The starting design is a 117-residue nanobody set against a GNAT family acetyltransferase from Bacillota, or possibly one domain of that protein. It lies across a helix and the neighbouring strands, touching them with all three CDRs and part of its framework. All structures and binding effects described here come from calculation, with none measured.

Target sequence: MNELFIPTLHTFAMNNLFTGSCGAFRFRAEPKVVMATPKEVDFAQSTIVAEFWHGPFCYEKSEMEGKEIFPMTEEGRLAMKAWLESKV

Starting nanobody: QVQLQESGGGLVQPGGSLRLSCAASGSISSKVVYGWYRQAPGKQREPVAISFSDGGTYYAEPVKGRFTISRDNAQNKVYLQMNSLKPEDTAVYYCWLYEINVRELSWGQGTQVTVSS

The two are predicted to dock like this:
């Protein structure tokens, strides 16, 4: 099964980086949060940066095989998930 | 600012076909992702087909083999060919464009597709 676990949009809006894997496939999804006010995320200007590689080494020791930027919206999160799954 | 206009929706019988078109107006940056999303009554908006900037495509499982996304970069258009339509394909279909380099997201207003006997 090639379905990847991707955290909720809220997880990324809280500025939480996520890394995951599927066999040798590995990925890193890093939110880039822009605040509209001190308490509110500007989702229109916020993004999630996705990168992937195939193991065995961690992100810092590996060359990324691809990188793409997605909007921080639910539709953007789903597009990112679809993109990563296509690279497994 | 890019504006998106969908066309081609309508009422069709099960087993029929429709071709949706989405025209993007304005100045478009060089790296874009086009997507078709749909929303059925009482459901969340979901991706149907996506054309990524690197040439890859995505199709949702219920539409694989029946729907085909294509793009015409020279005319700034994206298409969704929908064959073998089923009642469960009934939804409002939205064109979606993300301009990666300028991080701008655009939506169309949606076009209704109704599949009913």
């Amino acid at each position: 099964m090639n379905e990847l676990f991707i955290p909720t949009l809220h997880t990324f809006a809280m500025n939480n980086l996520f890394t995951g894997s599927c066999g040798a496939f590995r990925f890193r999804a890093e939110p880039k949060v822009v605040m509209a006010t001190p308490k509110e995320v500007d989702f229109a200007q916020s993004t999630i940066v996705a990168e992937f590689w195939h193991g065995p080494f961690c992100y810092e020791k590996s060359e990324m095989e691809g990188k793409e930027i997605f909007p921080m919206t639910e539709e953007g999160r789903l597009a990112m998930k679809a993109w990563l799954e296509s690279k497994v | 600012q890019v504006q998106l206009q969908e066309s081609g929706g309508g009422l069709v019988q099960p087993g029929g076909s429709l071709r949706l078109s989405c025209a993007a107006s304005g100045s478009i940056s060089s790296k874009v992702v086009y997507g078709w999303y749909r929303q059925a009554p009482g459901k969340q908006r979901e991706p149907v087909a996506i054309s990524f900037s690197d040439g890859g495509t995505y199709y949702a499982e219920p539409v694989k083999g029946r729907f085909t996304i294509s793009r015409d970069n020279a005319q700034n258009k994206v298409y969704l060919q929908m064959n073998s339509l089923k009642p469960e394909d009934t939804a409002v279909y939205y064109c979606w464009l993300y301009e990666i380099n300028v991080r701008e997201l655009s939506w169309g207003q949606g076009t209704q597709v109704t599949v009913s006997s």

Residues are numbered sequentially along each chain, without an antibody numbering scheme. On the target's helix, E75 meets framework residues Y37, R45 and W107, and L78 meets framework P47. From CDR2, I50 rests on the target's A79, F52 on A82 and W83, and Y58 on A82, while D54 forms a hydrogen bond to W83 and a salt bridge with K87.

On the target's strands, CDR3 sets W96 against P71, Y98 against F70 and P71, and R103 against T47. The target's E68 is shared by a salt bridge from K31 of CDR1, a hydrogen bond from S53 and packing from I100. Each round changes the nanobody and compares the result with the parent, the best design so far.

Round 1 makes the change Y58→K in CDR2, and predicted binding is far weaker. The tyrosine lies against the target's A82, whereas the lysine variant has no reliable pose. A broad ring may cover that small helix residue more readily than a flexible, charged chain does in this setting. The starting design remains the parent.

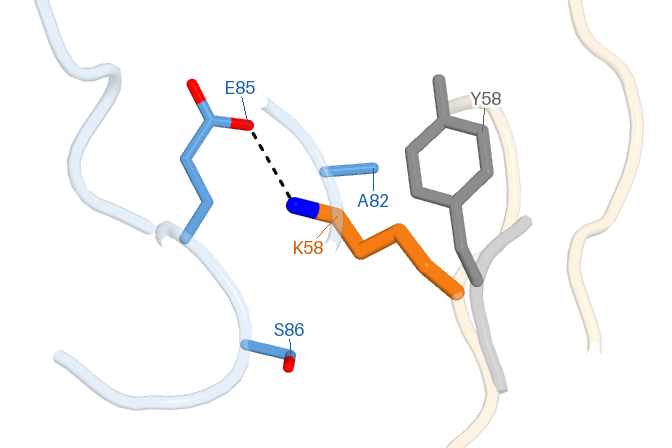
Y58→K beside the target's A82, E85 and S86, with the old side chain in gray, the new one in orange and target residues in blue, as in all the close-ups. Only one of the repeated predictions is pictured each time, with dashes for its possible hydrogen bonds; only those that persist from model to model count as bonds in the text.

Round 2 combines K31→N, Y58→K and I100→T, and predicted binding is about the same. N31 gives up the salt bridge with the target's E68, but T100 both packs against that glutamate and forms a hydrogen bond to it, which may compensate. K58 takes over the contact with A82, so lysine can occupy this position in some backgrounds. The parent is kept.

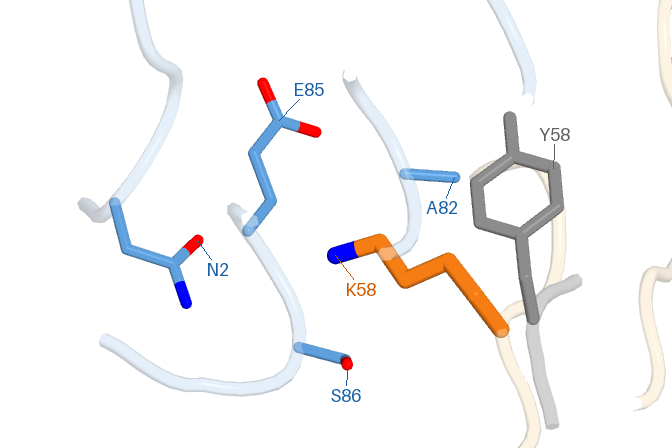
Y58→K with the target's N2, A82, E85 and S86.

In round 3, K31→Y, F52→V and W96→I together bring a large predicted loss. The variant cannot be placed on the target with confidence. It gives up the charge that pairs with the target's E68, the ring that covers A82 and W83, and the ring that lies on P71. The smaller valine and isoleucine could leave hydrophobic surface uncovered, though the loss cannot be assigned to any one change.

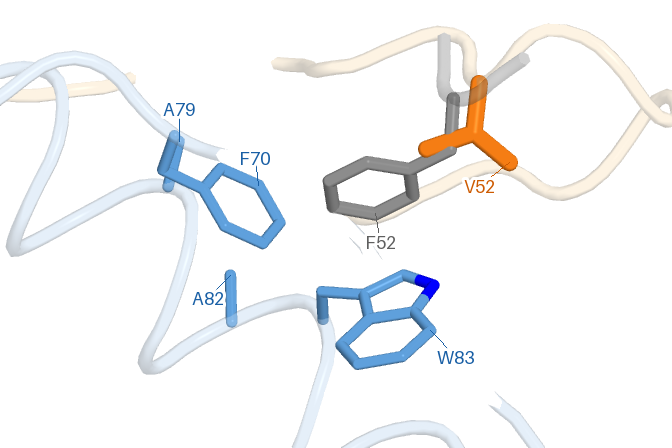
F52→V laid onto the parent's pose, with the target's F70, A79, A82 and W83.

Round 4 tries Y98→S alone in CDR3, and the modelled interaction gets much weaker. Y98 spans the target's F70 and P71, a good setting for an aromatic ring, which can pack against both phenylalanine and the face of a proline. Serine is probably too small and polar to do either, and no dependable pose is found.

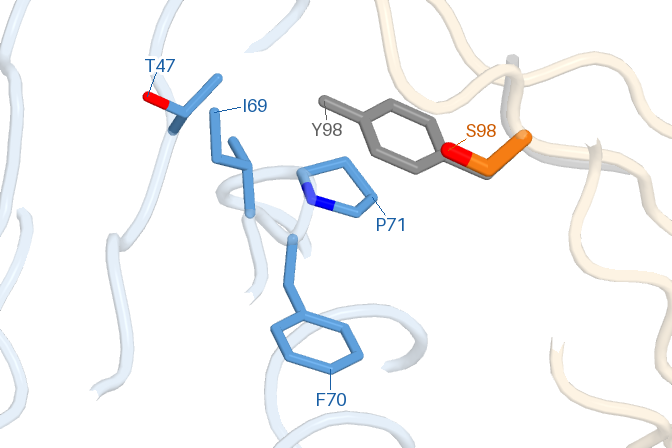
Y98→S laid onto the parent's pose, with the target's T47, I69, F70 and P71.

Round 5 pairs K31→N with Y58→K, for a large predicted loss. The salt bridge to the target's E68 and the ring on A82 are both removed, and the pose becomes uncertain. This variant differs from that of round 2 only in lacking I100→T. The threonine therefore matters in this background, perhaps by giving E68 a polar partner when K31 is absent.

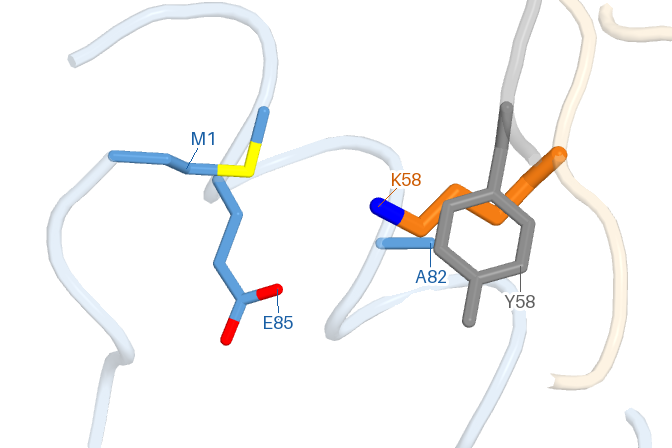
Y58→K with the target's M1, A82 and E85.

With S53→A, D54→N and Y98→V in round 6, predicted binding is far weaker. Alanine lacks the hydroxyl that bonds to the target's E68, asparagine lacks the charge that pairs with K87, and valine offers much less surface to F70 and P71. No convincing pose emerges, and any of these changes could be responsible.

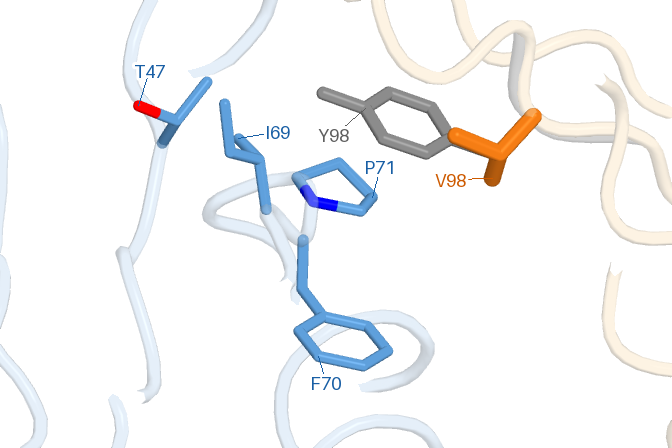
Y98→V laid onto the parent's pose, with the target's T47, I69, F70 and P71.

Round 7 introduces S53→G and D54→G, and the result is a large predicted loss. The parent's side chains here link CDR2 to the target's E68, W83 and K87. Adjacent glycines remove those links and may also loosen the loop. The variant has no settled pose, which suggests that this polar pair helps locate the nanobody, although their separate contributions are unknown.

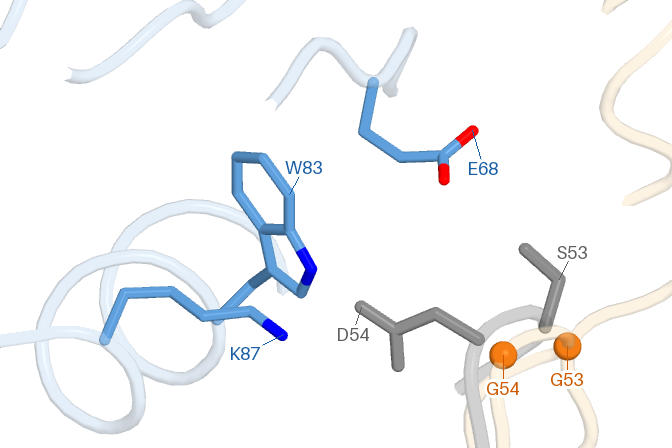
S53→G and D54→G laid onto the parent's pose, with the target's E68, W83 and K87.

Round 8 makes D54→Y, Y58→T and L105→S, and the modelled interaction weakens sharply. A bulky, neutral tyrosine cannot reproduce the aspartate's salt bridge with the target's K87, and threonine has less reach toward A82. L105, in CDR3, only grazes the target's P71 and T73, so the CDR2 changes are the likelier causes. Without a trustworthy pose, that remains an inference.

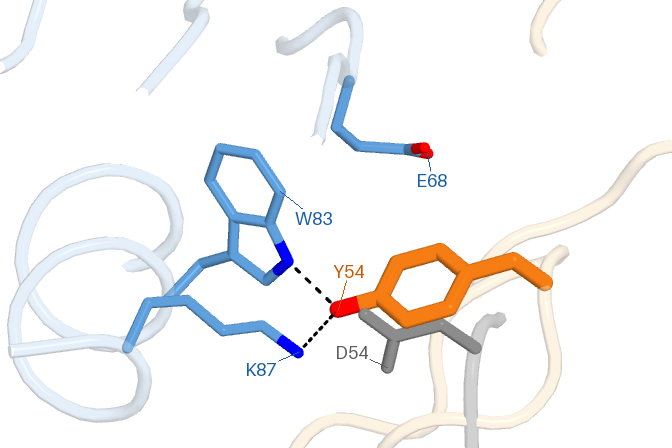
D54→Y with the target's E68, W83 and K87.

Round 9 joins Y58→K to L105→I, giving a predicted gain. K58 lies along the target's helix against both A82 and S86, and I105 packs on P71, which the leucine only brushed. Since Y58→K alone gives a large predicted loss, the isoleucine makes the difference in this background. Its branch near the backbone may present a better shape to the proline. Both changes are carried forward in the new parent.

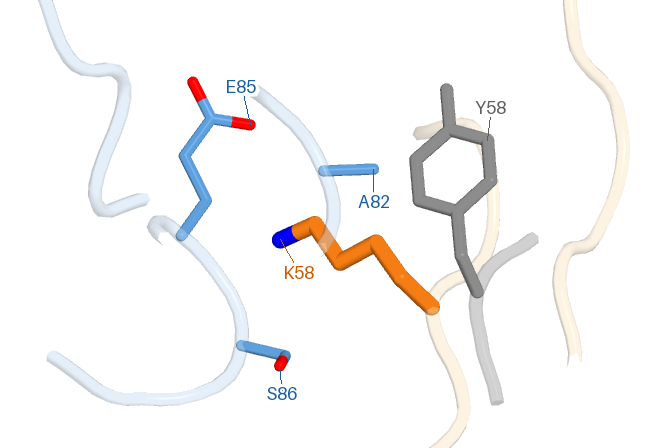
Y58→K with the target's A82, E85 and S86.

In round 10, K58→H and Y98→L make predicted binding far weaker. Histidine is shorter than the lysine that reaches the target's A82 and S86, and leucine keeps hydrophobic character at F70 and P71 but has no flat ring. The pose is unreliable. The result fits a need for an aromatic residue at 98, without ruling out a cost from the histidine.

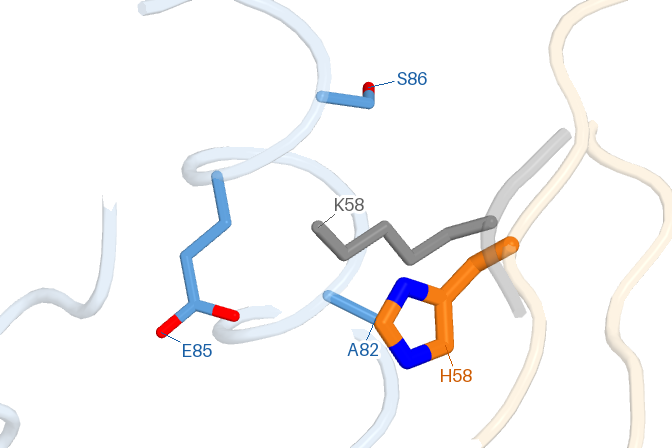
K58→H with the target's A82, E85 and S86.

Round 11 brings I50→H, S53→T and Y98→R, and a large predicted loss follows. The changes put a polar ring where isoleucine meets the target's A79, add a methyl group beside the hydrogen bond to E68, and offer a charge to the nonpolar F70 and P71. Each is a plausible mismatch, and the variant finds no clear placement that would distinguish them.

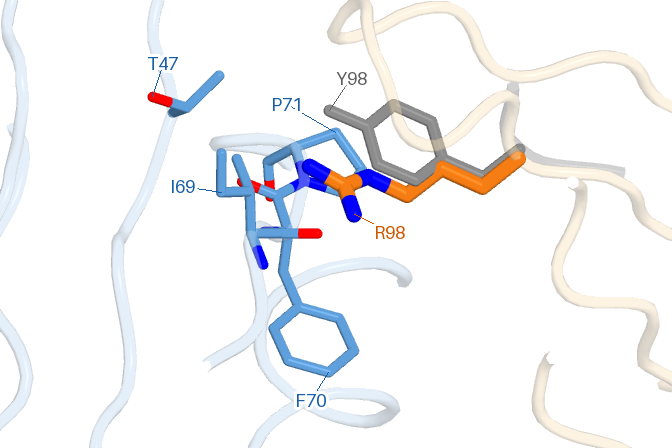
Y98→R laid onto the parent's pose, with the target's T47, I69, F70 and P71.

Round 12 makes the single change V33→I in CDR1, and the modelled interaction gets stronger. Valine has no consistent contact with the target, while isoleucine, one carbon longer, reaches F70. The nanobody's I100 also comes to pack on the target's I69. The added carbon appears to extend the hydrophobic contact on the strand while keeping valine's branched shape. I33 is retained, and this design becomes the parent.

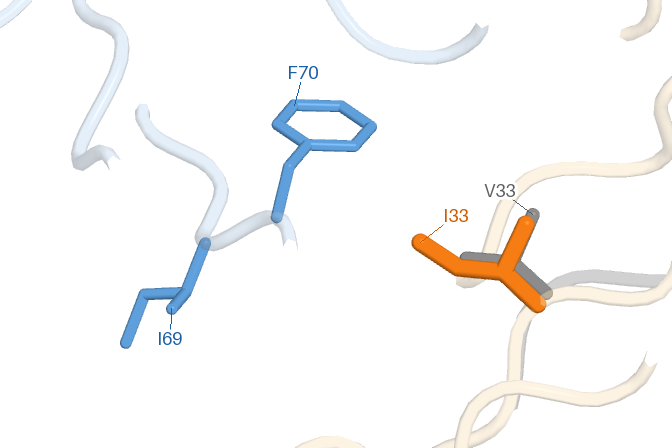
V33→I with the target's I69 and F70.

Round 13 tests Y98→I with I100→V, and predicted binding is much weaker. The ring over the target's F70 and P71 gives way to a branched chain, and the residue touching I69 is shortened. The pose is again poorly defined. Loss of the ring is the explanation most consistent with earlier rounds, though the valine may contribute.

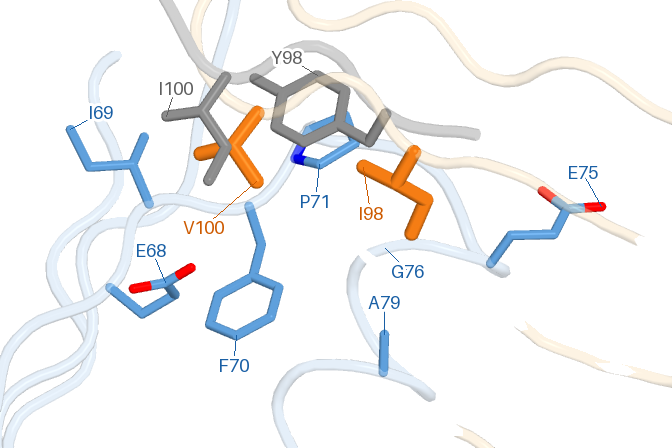
Y98→I and I100→V with the target's E68, I69, F70, P71, E75, G76 and A79.

The changes in round 14, I33→R and F52→W, produce a large predicted loss. In the parent, both residues touch the target's F70, and F52 also covers A82 and W83. Arginine brings a long, charged chain to this hydrophobic patch, and tryptophan may be too large for the space between strand and helix. The variant has no credible pose, so crowding and charge cannot be told apart as causes.

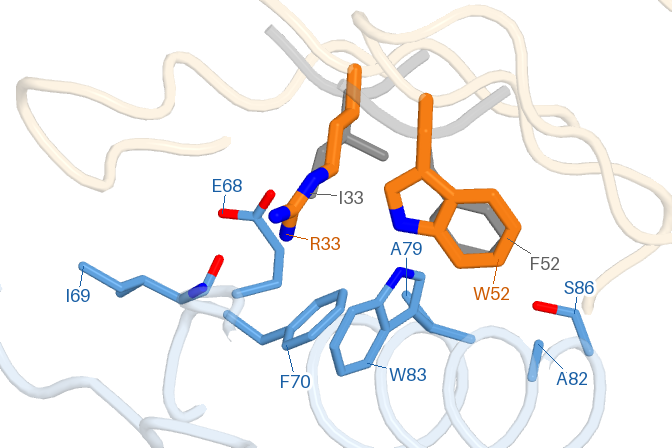
I33→R and F52→W laid onto the parent's pose, with the target's E68, I69, F70, A79, A82, W83 and S86.

Round 15 combines S53→N and Y98→L, and the modelled interaction gets far weaker. Asparagine can donate a hydrogen bond, but its geometry may suit the target's E68 less well than serine's does. Leucine again replaces the ring on F70 and P71, and as in round 10 the nanobody cannot be positioned reliably.

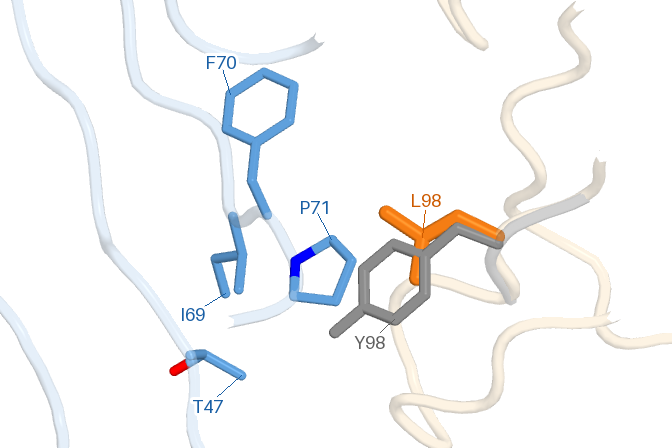
Y98→L laid onto the parent's pose, with the target's T47, I69, F70 and P71.

Round 16 makes Y34→W, V102→Y and I105→S, and predicted binding is stronger. Neither position 34 in CDR1 nor position 102 in CDR3 touches the target consistently, before or after, and S105 only skims P71 where isoleucine packed against it. The contacts do not explain the gain. An effect on loop shape is possible, but no single change can be credited. Isoleucine at 105 is evidently dispensable in this setting, and all three changes pass into the new parent.

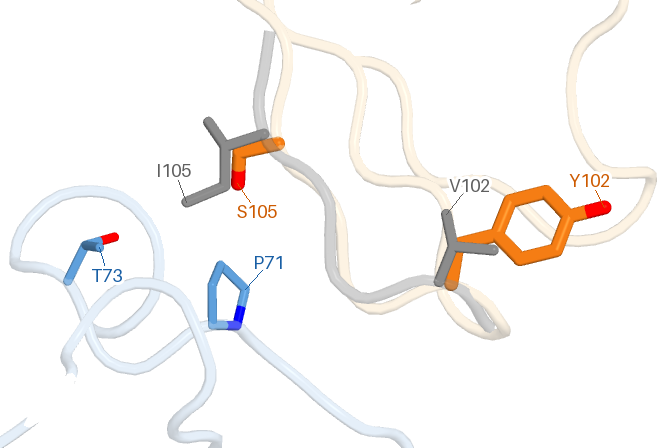
I105→S and V102→Y with the target's P71 and T73.

Round 17 applies K31→N and I100→T, leaving predicted binding essentially unchanged. In this parent, K31 has only a marginal contact with the target's E68, which N31 loses. T100, like the isoleucine before it, lightly brushes E68 and I69, while the nanobody's I33 picks up packing against E68. Both changed positions appear peripheral in this background, and the parent stays.

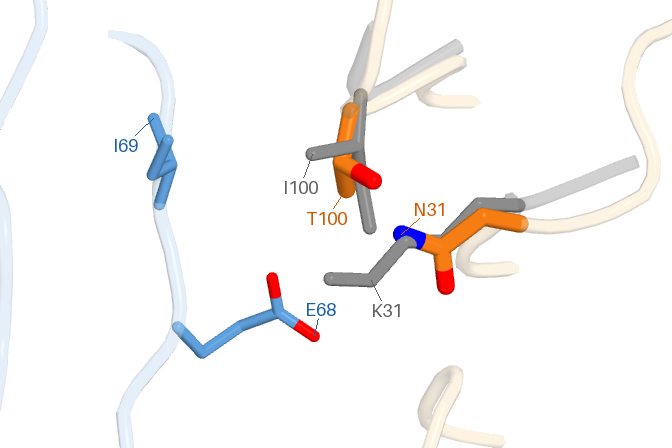
I100→T and K31→N with the target's E68 and I69.

The best design overall comes from round 16. It differs from the start by V33→I, Y34→W, Y58→K, V102→Y and L105→S, with a confidently modelled interface and far stronger predicted binding.

Final nanobody: QVQLQESGGGLVQPGGSLRLSCAASGSISSKVIWGWYRQAPGKQREPVAISFSDGGTKYAEPVKGRFTISRDNAQNKVYLQMNSLKPEDTAVYYCWLYEINYRESSWGQGTQVTVSS

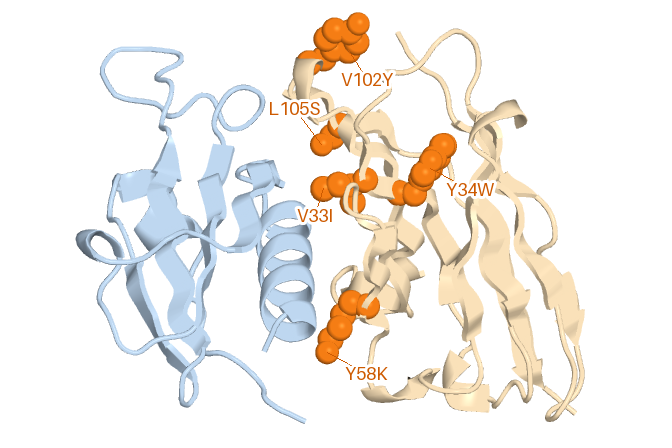
The whole final complex, with the target in pale blue, the nanobody in pale orange and side chains that differ from the start as orange spheres.

Against this target, the predictions favor close hydrophobic coverage of F70, P71 and the adjoining helix face. On the nanobody, that means tyrosine at 98, isoleucine at 33, phenylalanine at 52, tryptophan at 96 and isoleucine at 50. The evidence is most direct for the first two, since each position is tested by a single change. The others are changed only in combinations. Framework residues Y37, P47 and W107 hold the target's E75 and L78 in both the starting and final models, and R103 stays against T47, though none of these is varied.

The predictions also favor keeping the small polar pair in CDR2, with serine at 53 for the target's E68 and aspartate at 54 for W83 and K87. At 58, tyrosine or lysine can cover the target's A82, but lysine depends on the accompanying changes. The nanobody's W34, Y102 and S105 are supported only as a set, and its positions 31 and 100 tolerate asparagine and threonine together. The changes to avoid are those that accompany large predicted losses: a nonaromatic residue at 98, replacement of the S53 and D54 pair, and added charge or a different ring size in the hydrophobic patch around the target's F70.